Exploring a minibinder for a Neolewinella marina sorting domain

The surface covered by the binder was a largely nonpolar face of beta strands, bordered by loops rich in proline and branched side chains. It belonged to a secretion system C-terminal sorting domain-containing protein from Neolewinella marina. All structures and binding outcomes here came from computation, not measurement.

Target sequence: MTLTSGYLTEGYQQPSILVIPIARPAPEAGIALTVSPNPTADQIVLRMQSEYTGQLHLRLSALDGRAVIRSRWDTGVDSHTLDLRRLSAATYLLGVFNEDQELLTTYRIIRIK

Starting binder: SPEDISEEELHRRLIEAAREFARRIRARGEPISLEEFRREAEAFLSQPEYRAVLERYGDYFAFVSAMAEGIPFPR

This is the structural model for those sequences.
Amino acid sequence: MTLTSGYLTEGYQQPSILVIPIARPAPEAGIALTVSPNPTADQIVLRMQSEYTGQLHLRLSALDGRAVIRSRWDTGVDSHTLDLRRLSAATYLLGVFNEDQELLTTYRIIRIK
Amino acid sequence: SPEDISEEELHRRLIEAAREFARRIRARGEPISLEEFRREAEAFLSQPEYRAVLERYGDYFAFVSAMAEGIPFPR
């Protein structure tokens, strides 16, 4: 019935692990955010704590892999809020990506009742 | 909490570990099942240099690794 929970190889472009060019540059370590409150009952506020400039793409994912919130943050604005009130109580992963879709960092977000 | 590292340093180590693990899996050049990917991720984090990552992110490491490489990762 639900075939998505246990596969990496089929139903998605064949290999579950895509072949990516070897010369993929990694961003330098240097992005740090505060994410509060965590745990949260309603929202989280992200604040930049490092010298990063530019747009960030935020993806909050349930542990089944589905993105439940996507948002863009122009870090010229000091803070950014994600409203989690419509989400069930659970643990989520917040992925923080640059404009090239490279994952810069991730945070474990605990949504409590 | 074997050492006094900052959250920033922990997250940097997590991302570096995830990228290295994903590179090793990709270097195999063949498909891998979700079950095998999870087992390999656990084995990878068992190395002593990843103890802090294992302690704080062990249950999530495979997911973070897939996310770091743009790979779909159903639960």
């Amino acid at each position: 019935m639900t075939l998505t929970s246990g596969y990496l190889t089929e139903g998605y472009q064949q290999p579950s692990i895509l072949v990516i060019p070897i010369a993929r540059p990694a961003p330098e370590a240097g992005i740090a955010l505060t994410v509060s409150p965590n745990p949260t009952a309603d929202q989280i506020v992200l604040r930049m704590q490092s010298e990063y400039t530019g747009q960030l793409h935020l993806r909050l994912s349930a542990l089944d892999g589905r993105a439940v919130i996507r948002s863009r943050w122009d870090t010229g604005v000091d803070s950014h809020t994600l409203d989690l009130r419509r989400l069930s109580a659970a643990t989520y992963l917040l992925g923080v990506f640059n404009e090239d879709q490279e994952l810069l960092t991730t945070y474990r977000i605990i949504r409590i009742k | 909490s074997p050492e006094d590292i900052s959250e920033e340093e922990l997250h940097r180590r997590l991302i570096e570990a995830a990228r290295e693990f994903a590179r090793r899996i990709r270097a195999r050049g063949e498909p891998i099942s979700l079950e095998e990917f999870r087992r390999e991720a656990e084995a990878f984090l068992s190395q002593p240099e990843y103890r802090a990552v294992l302690e704080r992110y062990g249950d999530y490491f495979a997911f973070v690794s897939a996310m770091a490489e743009g790979i779909p990762f159903p639960r």

The binder had 75 residues and three helices. Each candidate was compared with the parent sequence, meaning the best design up to that point. Residues belong to the binder unless identified as the target's.

The first candidate had glutamine in place of Arg26, leucine in place of Ala68 and alanine in place of Pro74. Predicted affinity decreased sharply. In the parent, Arg26 in helix 1 lay against target Val19, Ala68 in helix 3 met target Leu103, and Pro74 grazed target Asp64. Leucine may have crowded the interface, but no reliable binding pose emerged to show it.

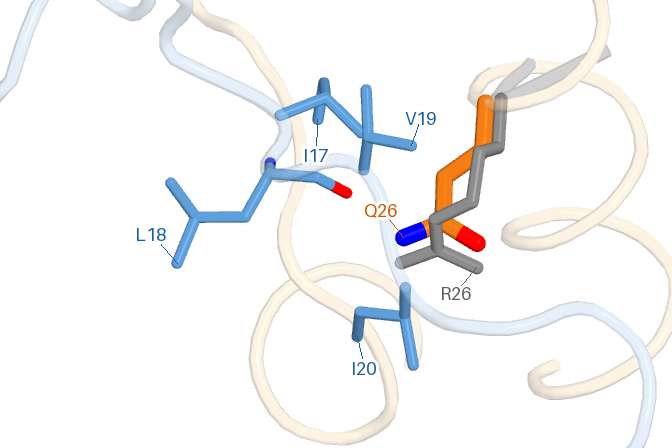
Glutamine in place of Arg26, overlaid on the parent's pose near target Val19 and Ile20, with the old side chain gray, the new one orange and target residues blue. In every panel, a dashed line is a polar contact in that particular model; the text goes by what most predictions agree on, which may be fewer bonds.

Next came histidine in place of Arg12, glycine in place of Ala68 and glutamine in place of Arg75. The modelled interface deteriorated severely, leaving no dependable pose. Arg12 had made no lasting contact, whereas Arg75, at the tail, had touched target Leu63 and Asp64. Glycine removed the methyl group facing target Leu103 and may have loosened helix 3.

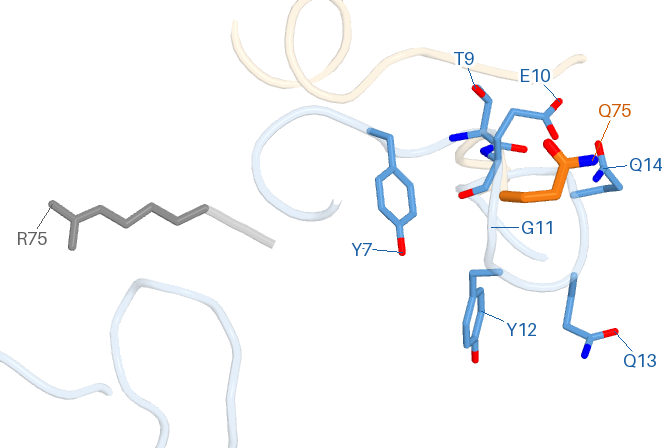
Glutamine in place of Arg75, overlaid on the parent's pose near target Tyr7 through Gln14.

Glycine in place of Ser1, with tyrosine in place of Arg19, was predicted to boost binding. Position 1 had no steady contact either way. Tyrosine in helix 1 kept arginine's hydrogen bond to the backbone of target Leu103 and extended its packing from target Pro27 to Pro25 and Ala26. Aromatic rings stack well on prolines, making this a plausible source of the gain, though the pose also shifted. This became the parent sequence.

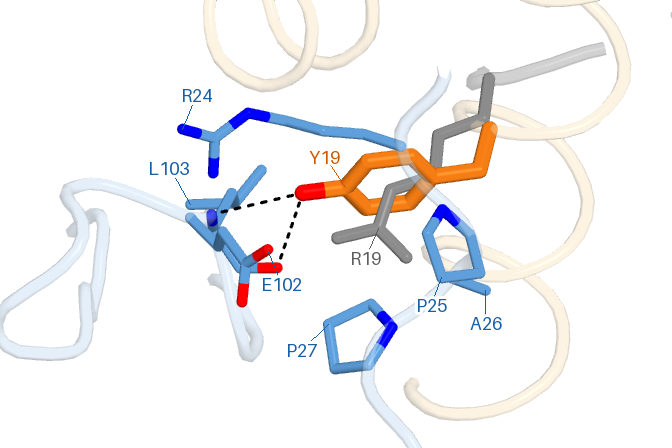
Tyrosine in place of Arg19, beside target Pro25, Ala26, Pro27 and Leu103.

With lysine in place of Glu30 and arginine in place of Tyr60, the candidate was far less likely to bind, by the model. Glu30, in a loop, had no stable partner, but Tyr60 in helix 3 had nestled against target Leu63, Thr91, Leu93 and Arg108. A positive charge beside that arginine could explain why the binder found no convincing position.

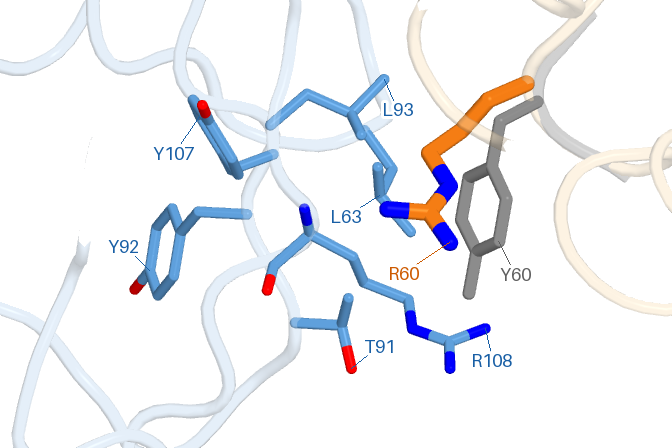
Arginine in place of Tyr60, overlaid on the parent's pose near target Leu63, Thr91, Leu93 and Arg108.

Valine in place of Arg26 and phenylalanine in place of Met67 were together predicted to be strongly deleterious. Arg26 had only skimmed the target loop from Ile20 to Ile22, while Met67 in helix 3 had rested on target Phe97 and Leu103. A rigid ring may not have fitted where methionine could bend, although the resulting pose was too uncertain to tell.

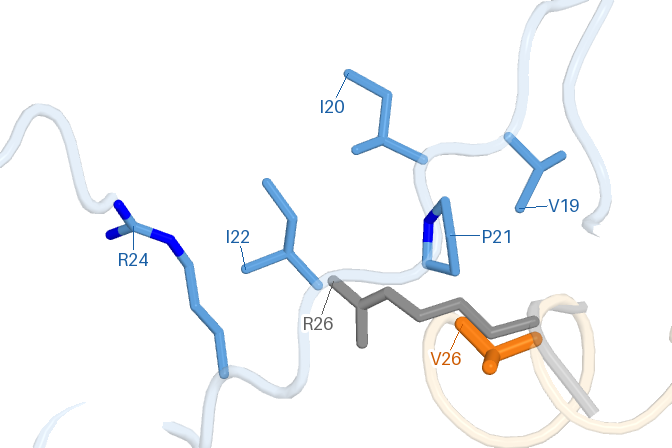
Valine in place of Arg26, overlaid on the parent's pose near target Ile20, Pro21 and Ile22.

For phenylalanine in place of His11 and arginine in place of Tyr19, predicted affinity decreased steeply and the pose became unreliable. His11 in helix 1 had leaned on target Tyr107. Phenylalanine kept a ring there but lacked histidine's polar nitrogens, while arginine gave up the ring against the target's prolines.

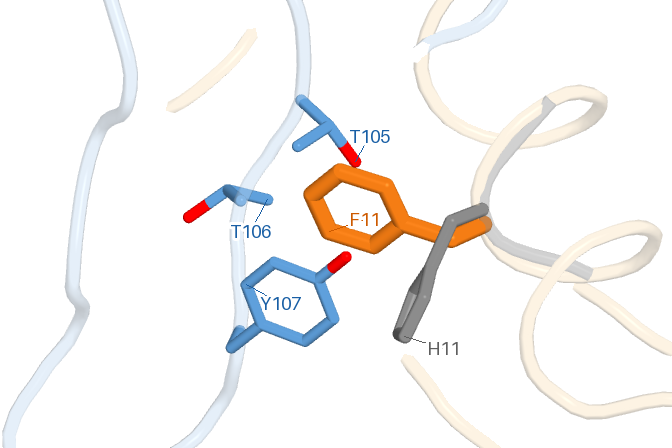
Phenylalanine in place of His11, overlaid on the parent's pose near target Thr105, Thr106 and Tyr107.

Aspartate in place of His11, alongside phenylalanine in place of Leu14, was predicted to diminish binding greatly. The original helix 1 residues had covered target Tyr107 and Thr106, respectively. No trustworthy pose remained, perhaps because a short acid and a bulkier ring matched that strand poorly.

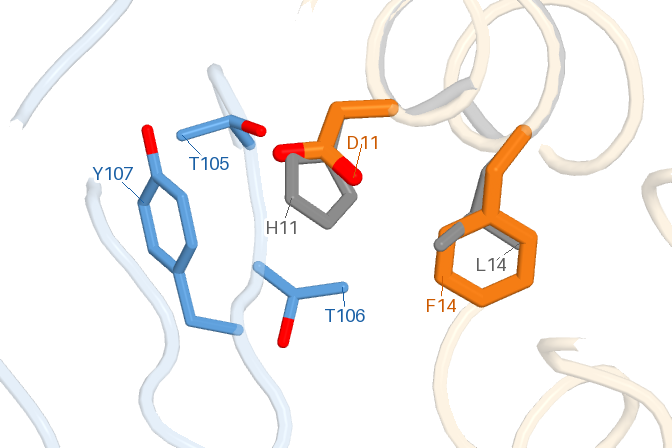
Aspartate in place of His11 and phenylalanine in place of Leu14, overlaid on the parent's pose near target Thr106 and Tyr107.

Another candidate carried isoleucine in place of Leu34, phenylalanine in place of Tyr60 and serine in place of Arg75. The modelled interface deteriorated drastically. Leu34 in helix 2 had contacted target Ile17, Arg75 had contacted target Asp64, and the Tyr60 ring now lacked its hydroxyl. Two of the changes were conservative, and the old contacts did not reveal why the pose was lost.

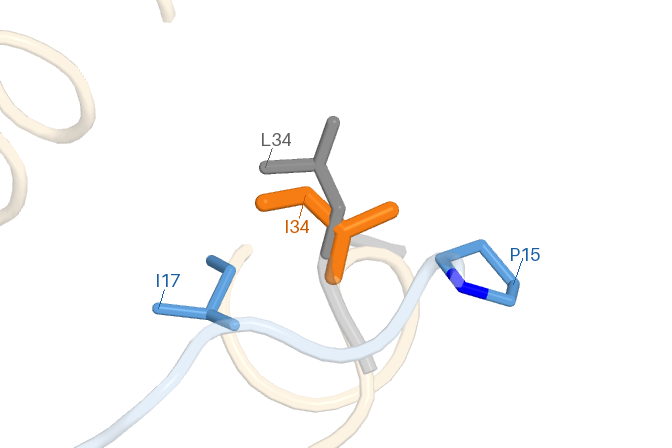
Isoleucine in place of Leu34, overlaid on the parent's pose near target Pro15 and Ile17.

Phenylalanine in place of Tyr60, glutamate in place of Phe63 and leucine in place of Met67 made binding less likely, by the model. In a shifted pose, Phe60 kept target Leu93 and Arg108 but lost Leu63 and Thr91. Phe63 had covered target Ser61, Gly65 and Leu93, whereas glutamate merely brushed target Leu63 and Leu93. Leu67 retained methionine's partners and added target Leu93.

Elsewhere, Asp59 gained a salt bridge to target Arg108 and His11 a hydrogen bond to target Thr105, while Arg56 and Tyr57 lost their hydrogen bonds with target Arg108. The new polar contacts apparently could not make up for those losses and the thinner aromatic packing.

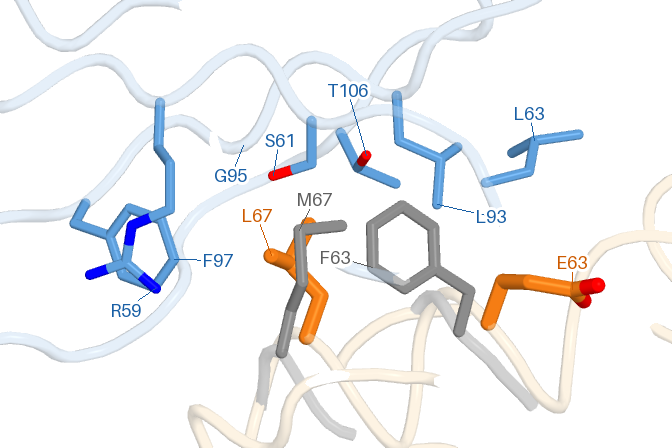
Leucine in place of Met67 and glutamate in place of Phe63, near target Ser61, Leu63, Leu93 and Phe97.

Glutamine in place of Tyr57, paired with arginine in place of Pro74, was predicted to be highly deleterious. Tyr57 in helix 3 had lain along target Arg108 and hydrogen-bonded to its backbone, while Pro74 hardly reached target Asp64. Losing the ring or the proline's rigidity might have left the binder without a settled pose.

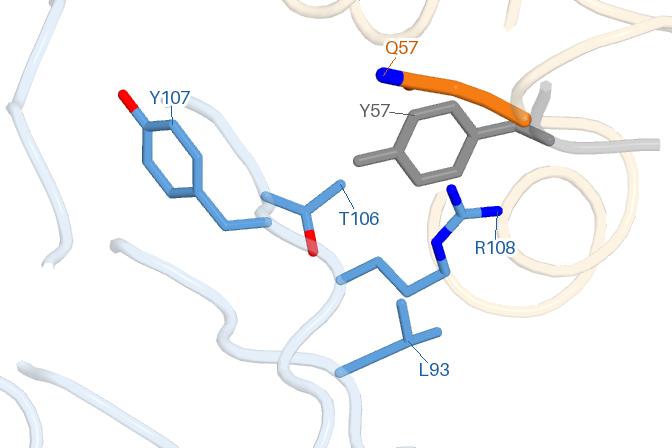
Glutamine in place of Tyr57, overlaid on the parent's pose near target Tyr107 and Arg108.

Then came alanine in place of His11, arginine in place of Tyr19 and serine in place of Arg75. Predicted affinity decreased substantially, with no credible pose. These substitutions removed the rings facing target Tyr107 and the target's prolines, and shortened the side chain near target Asp64, probably weakening several patches at once.

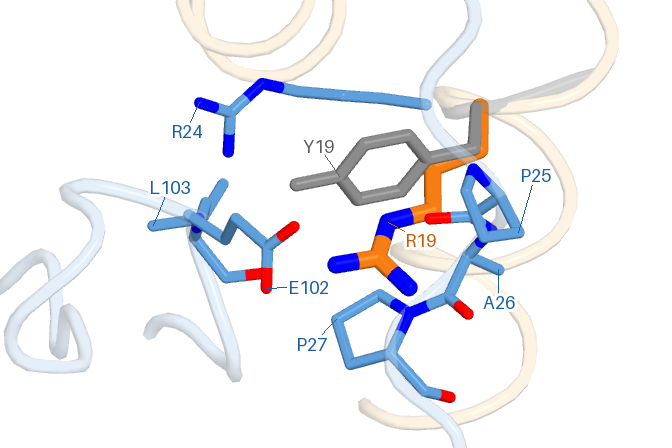
Arginine in place of Tyr19, overlaid on the parent's pose near target Pro25, Pro27 and Leu103.

Arginine in place of Tyr19, glutamine in place of Phe63 and asparagine in place of Met67 were predicted to diminish binding severely. Besides losing the tyrosine ring, the binder now offered polar amides to target Leu93, Phe97 and Leu103. Such nonpolar side chains cannot satisfy an amide's hydrogen bonds, a possible reason that no clear pose formed.

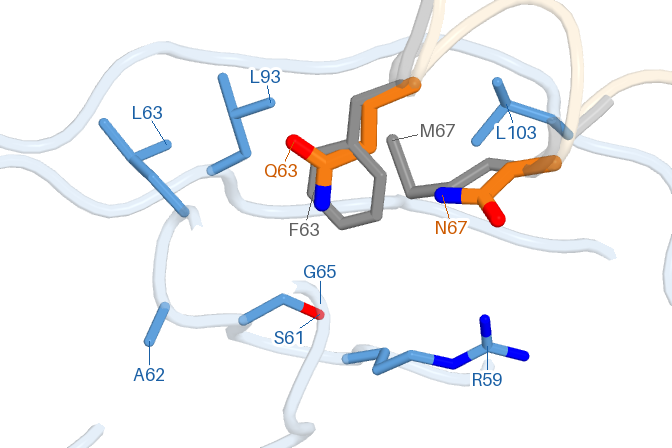
Glutamine in place of Phe63 and asparagine in place of Met67, overlaid on the parent's pose near target Ser61, Leu93 and Leu103.

With arginine in place of Ile15 and histidine in place of Tyr60, the modelled interface deteriorated markedly and its placement became uncertain. Ile15 in helix 1 had fitted against target Leu103, Leu104 and Thr105. Arginine brought charge to that mostly nonpolar stretch, and the smaller, more polar histidine probably covered target Leu63 and Leu93 less well.

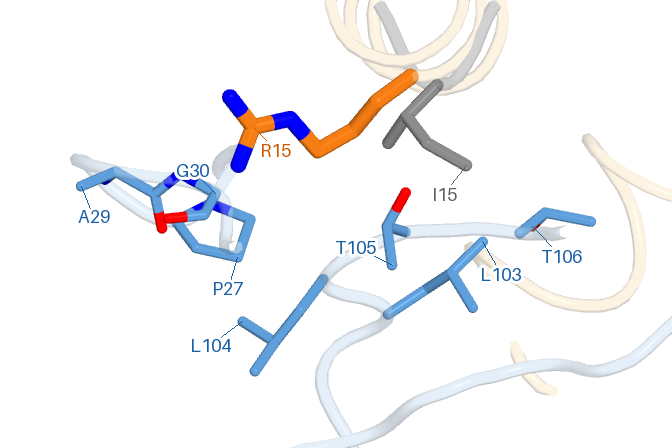
Arginine in place of Ile15, near target Leu103, Leu104 and Thr105.

The following candidate had alanine in place of Glu16, glycine in place of Ala22 and serine in place of Glu69. Predicted affinity increased greatly. Positions 16 and 22 in helix 1 had no steady target contact before or after. Glu69 in helix 3 had already lost its starting salt bridge to target Arg24, and serine only grazed target Pro21. Arg75 even came near a like charge, target Arg66. The contacts did not explain the gain, though shedding two acidic side chains may have helped. All three substitutions were carried forward.

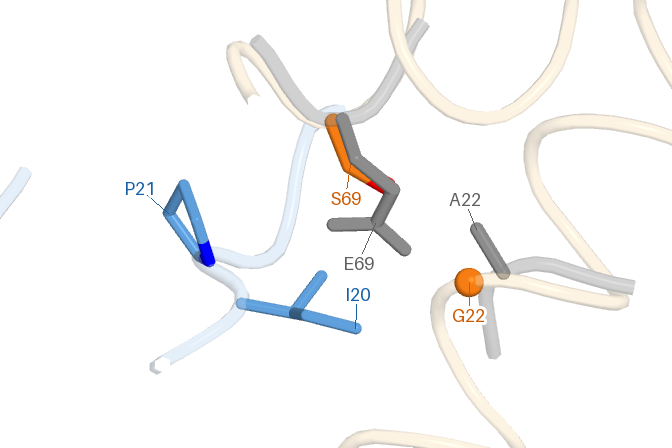
Serine in place of Glu69 and glycine in place of Ala22, near target Ile20 and Pro21.

Proline in place of Ala62 and alanine in place of Ser65 were predicted to be beneficial. Neither helix 3 position held a steady contact, before or after. Elsewhere, Tyr19 gained packing with target Leu103, and Leu34 with target Ile17 and Val19, while Phe63 left target Ser61 and Gly65 and Arg75 left target Asp64. The effect was presumably indirect, perhaps through the helix's shape. This became the parent sequence.

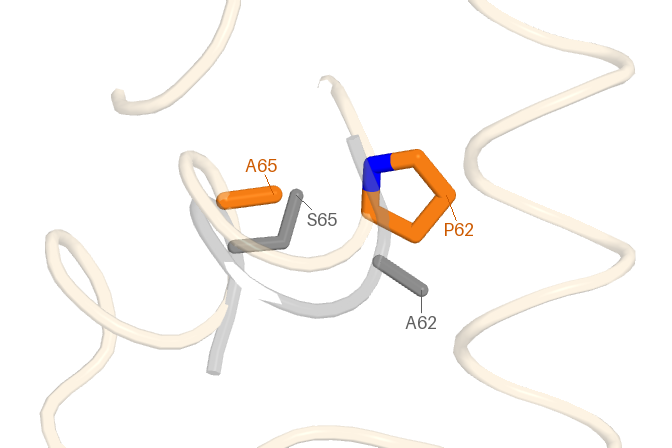
Proline in place of Ala62 and alanine in place of Ser65, with no target residue close enough to draw.

Leucine in place of Glu8, with valine in place of Ile32, was predicted to be roughly neutral. Glu8 in helix 1 had rested on target Ala32, and leucine only lightly touched target Ile31 and Ala32. In the loop, valine kept the backbone hydrogen bond to target Val19 but lost isoleucine's contact with target Pro21, and Tyr19 lost its packing on target Leu103. These contacts seemed to matter little, and the parent was retained.

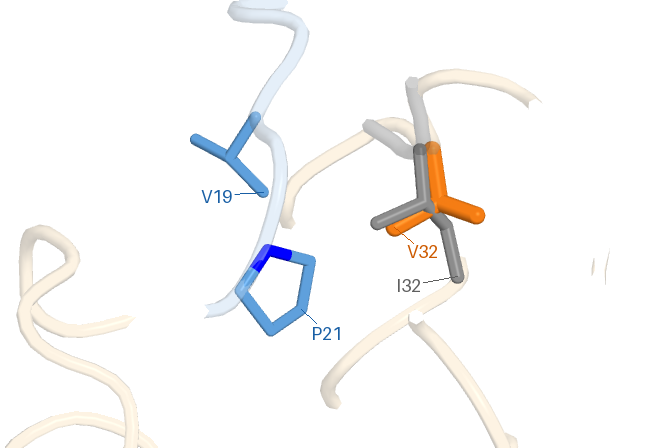
Valine in place of Ile32, beside target Val19 and Pro21.

The best design overall thus carried Gly1, Ala16, Tyr19, Gly22, Pro62, Ala65 and Ser69. It had a confidently modelled interface and was far more likely to bind than the start, by the model.

Final binder: GPEDISEEELHRRLIAAAYEFGRRIRARGEPISLEEFRREAEAFLSQPEYRAVLERYGDYFPFVAAMASGIPFPR

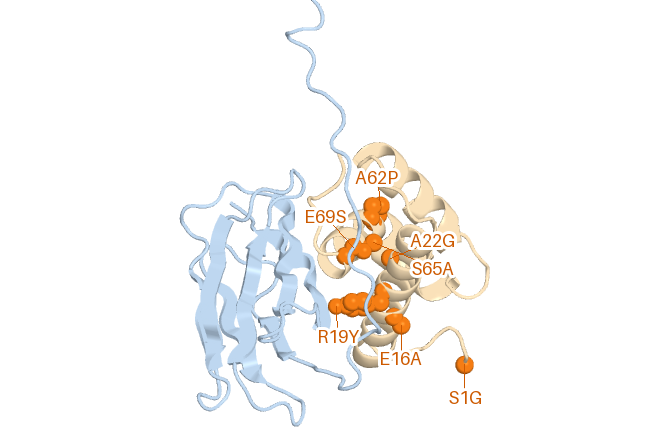
The whole final complex, with the target pale blue, the binder pale orange and side chains that differ from the start as orange spheres.

The predictions favored aromatic and nonpolar coverage of the target's strands. From helix 3, that meant tyrosines at 57 and 60 against target Arg108, phenylalanine at 63 on target Leu93, and flexible methionine at 67 over target Phe97 and Leu103. From helix 1, it meant histidine at 11 on target Tyr107, isoleucine at 15 on target Leu103 to Thr105, and tyrosine at 19 against target Pro25 and Pro27. Backbone hydrogen bonds from Ile32, Leu34 and Ser69 held the target loop at Val19, Ile17 and Ile22, respectively.

Because substitutions always came in groups, no single preference was isolated. Still, the predictions favored small, uncharged residues at 16, 22, 65 and 69, and argued against charged or more polar replacements at 15, 60, 63 and 67, or giving up the rings at 11, 19 and 57.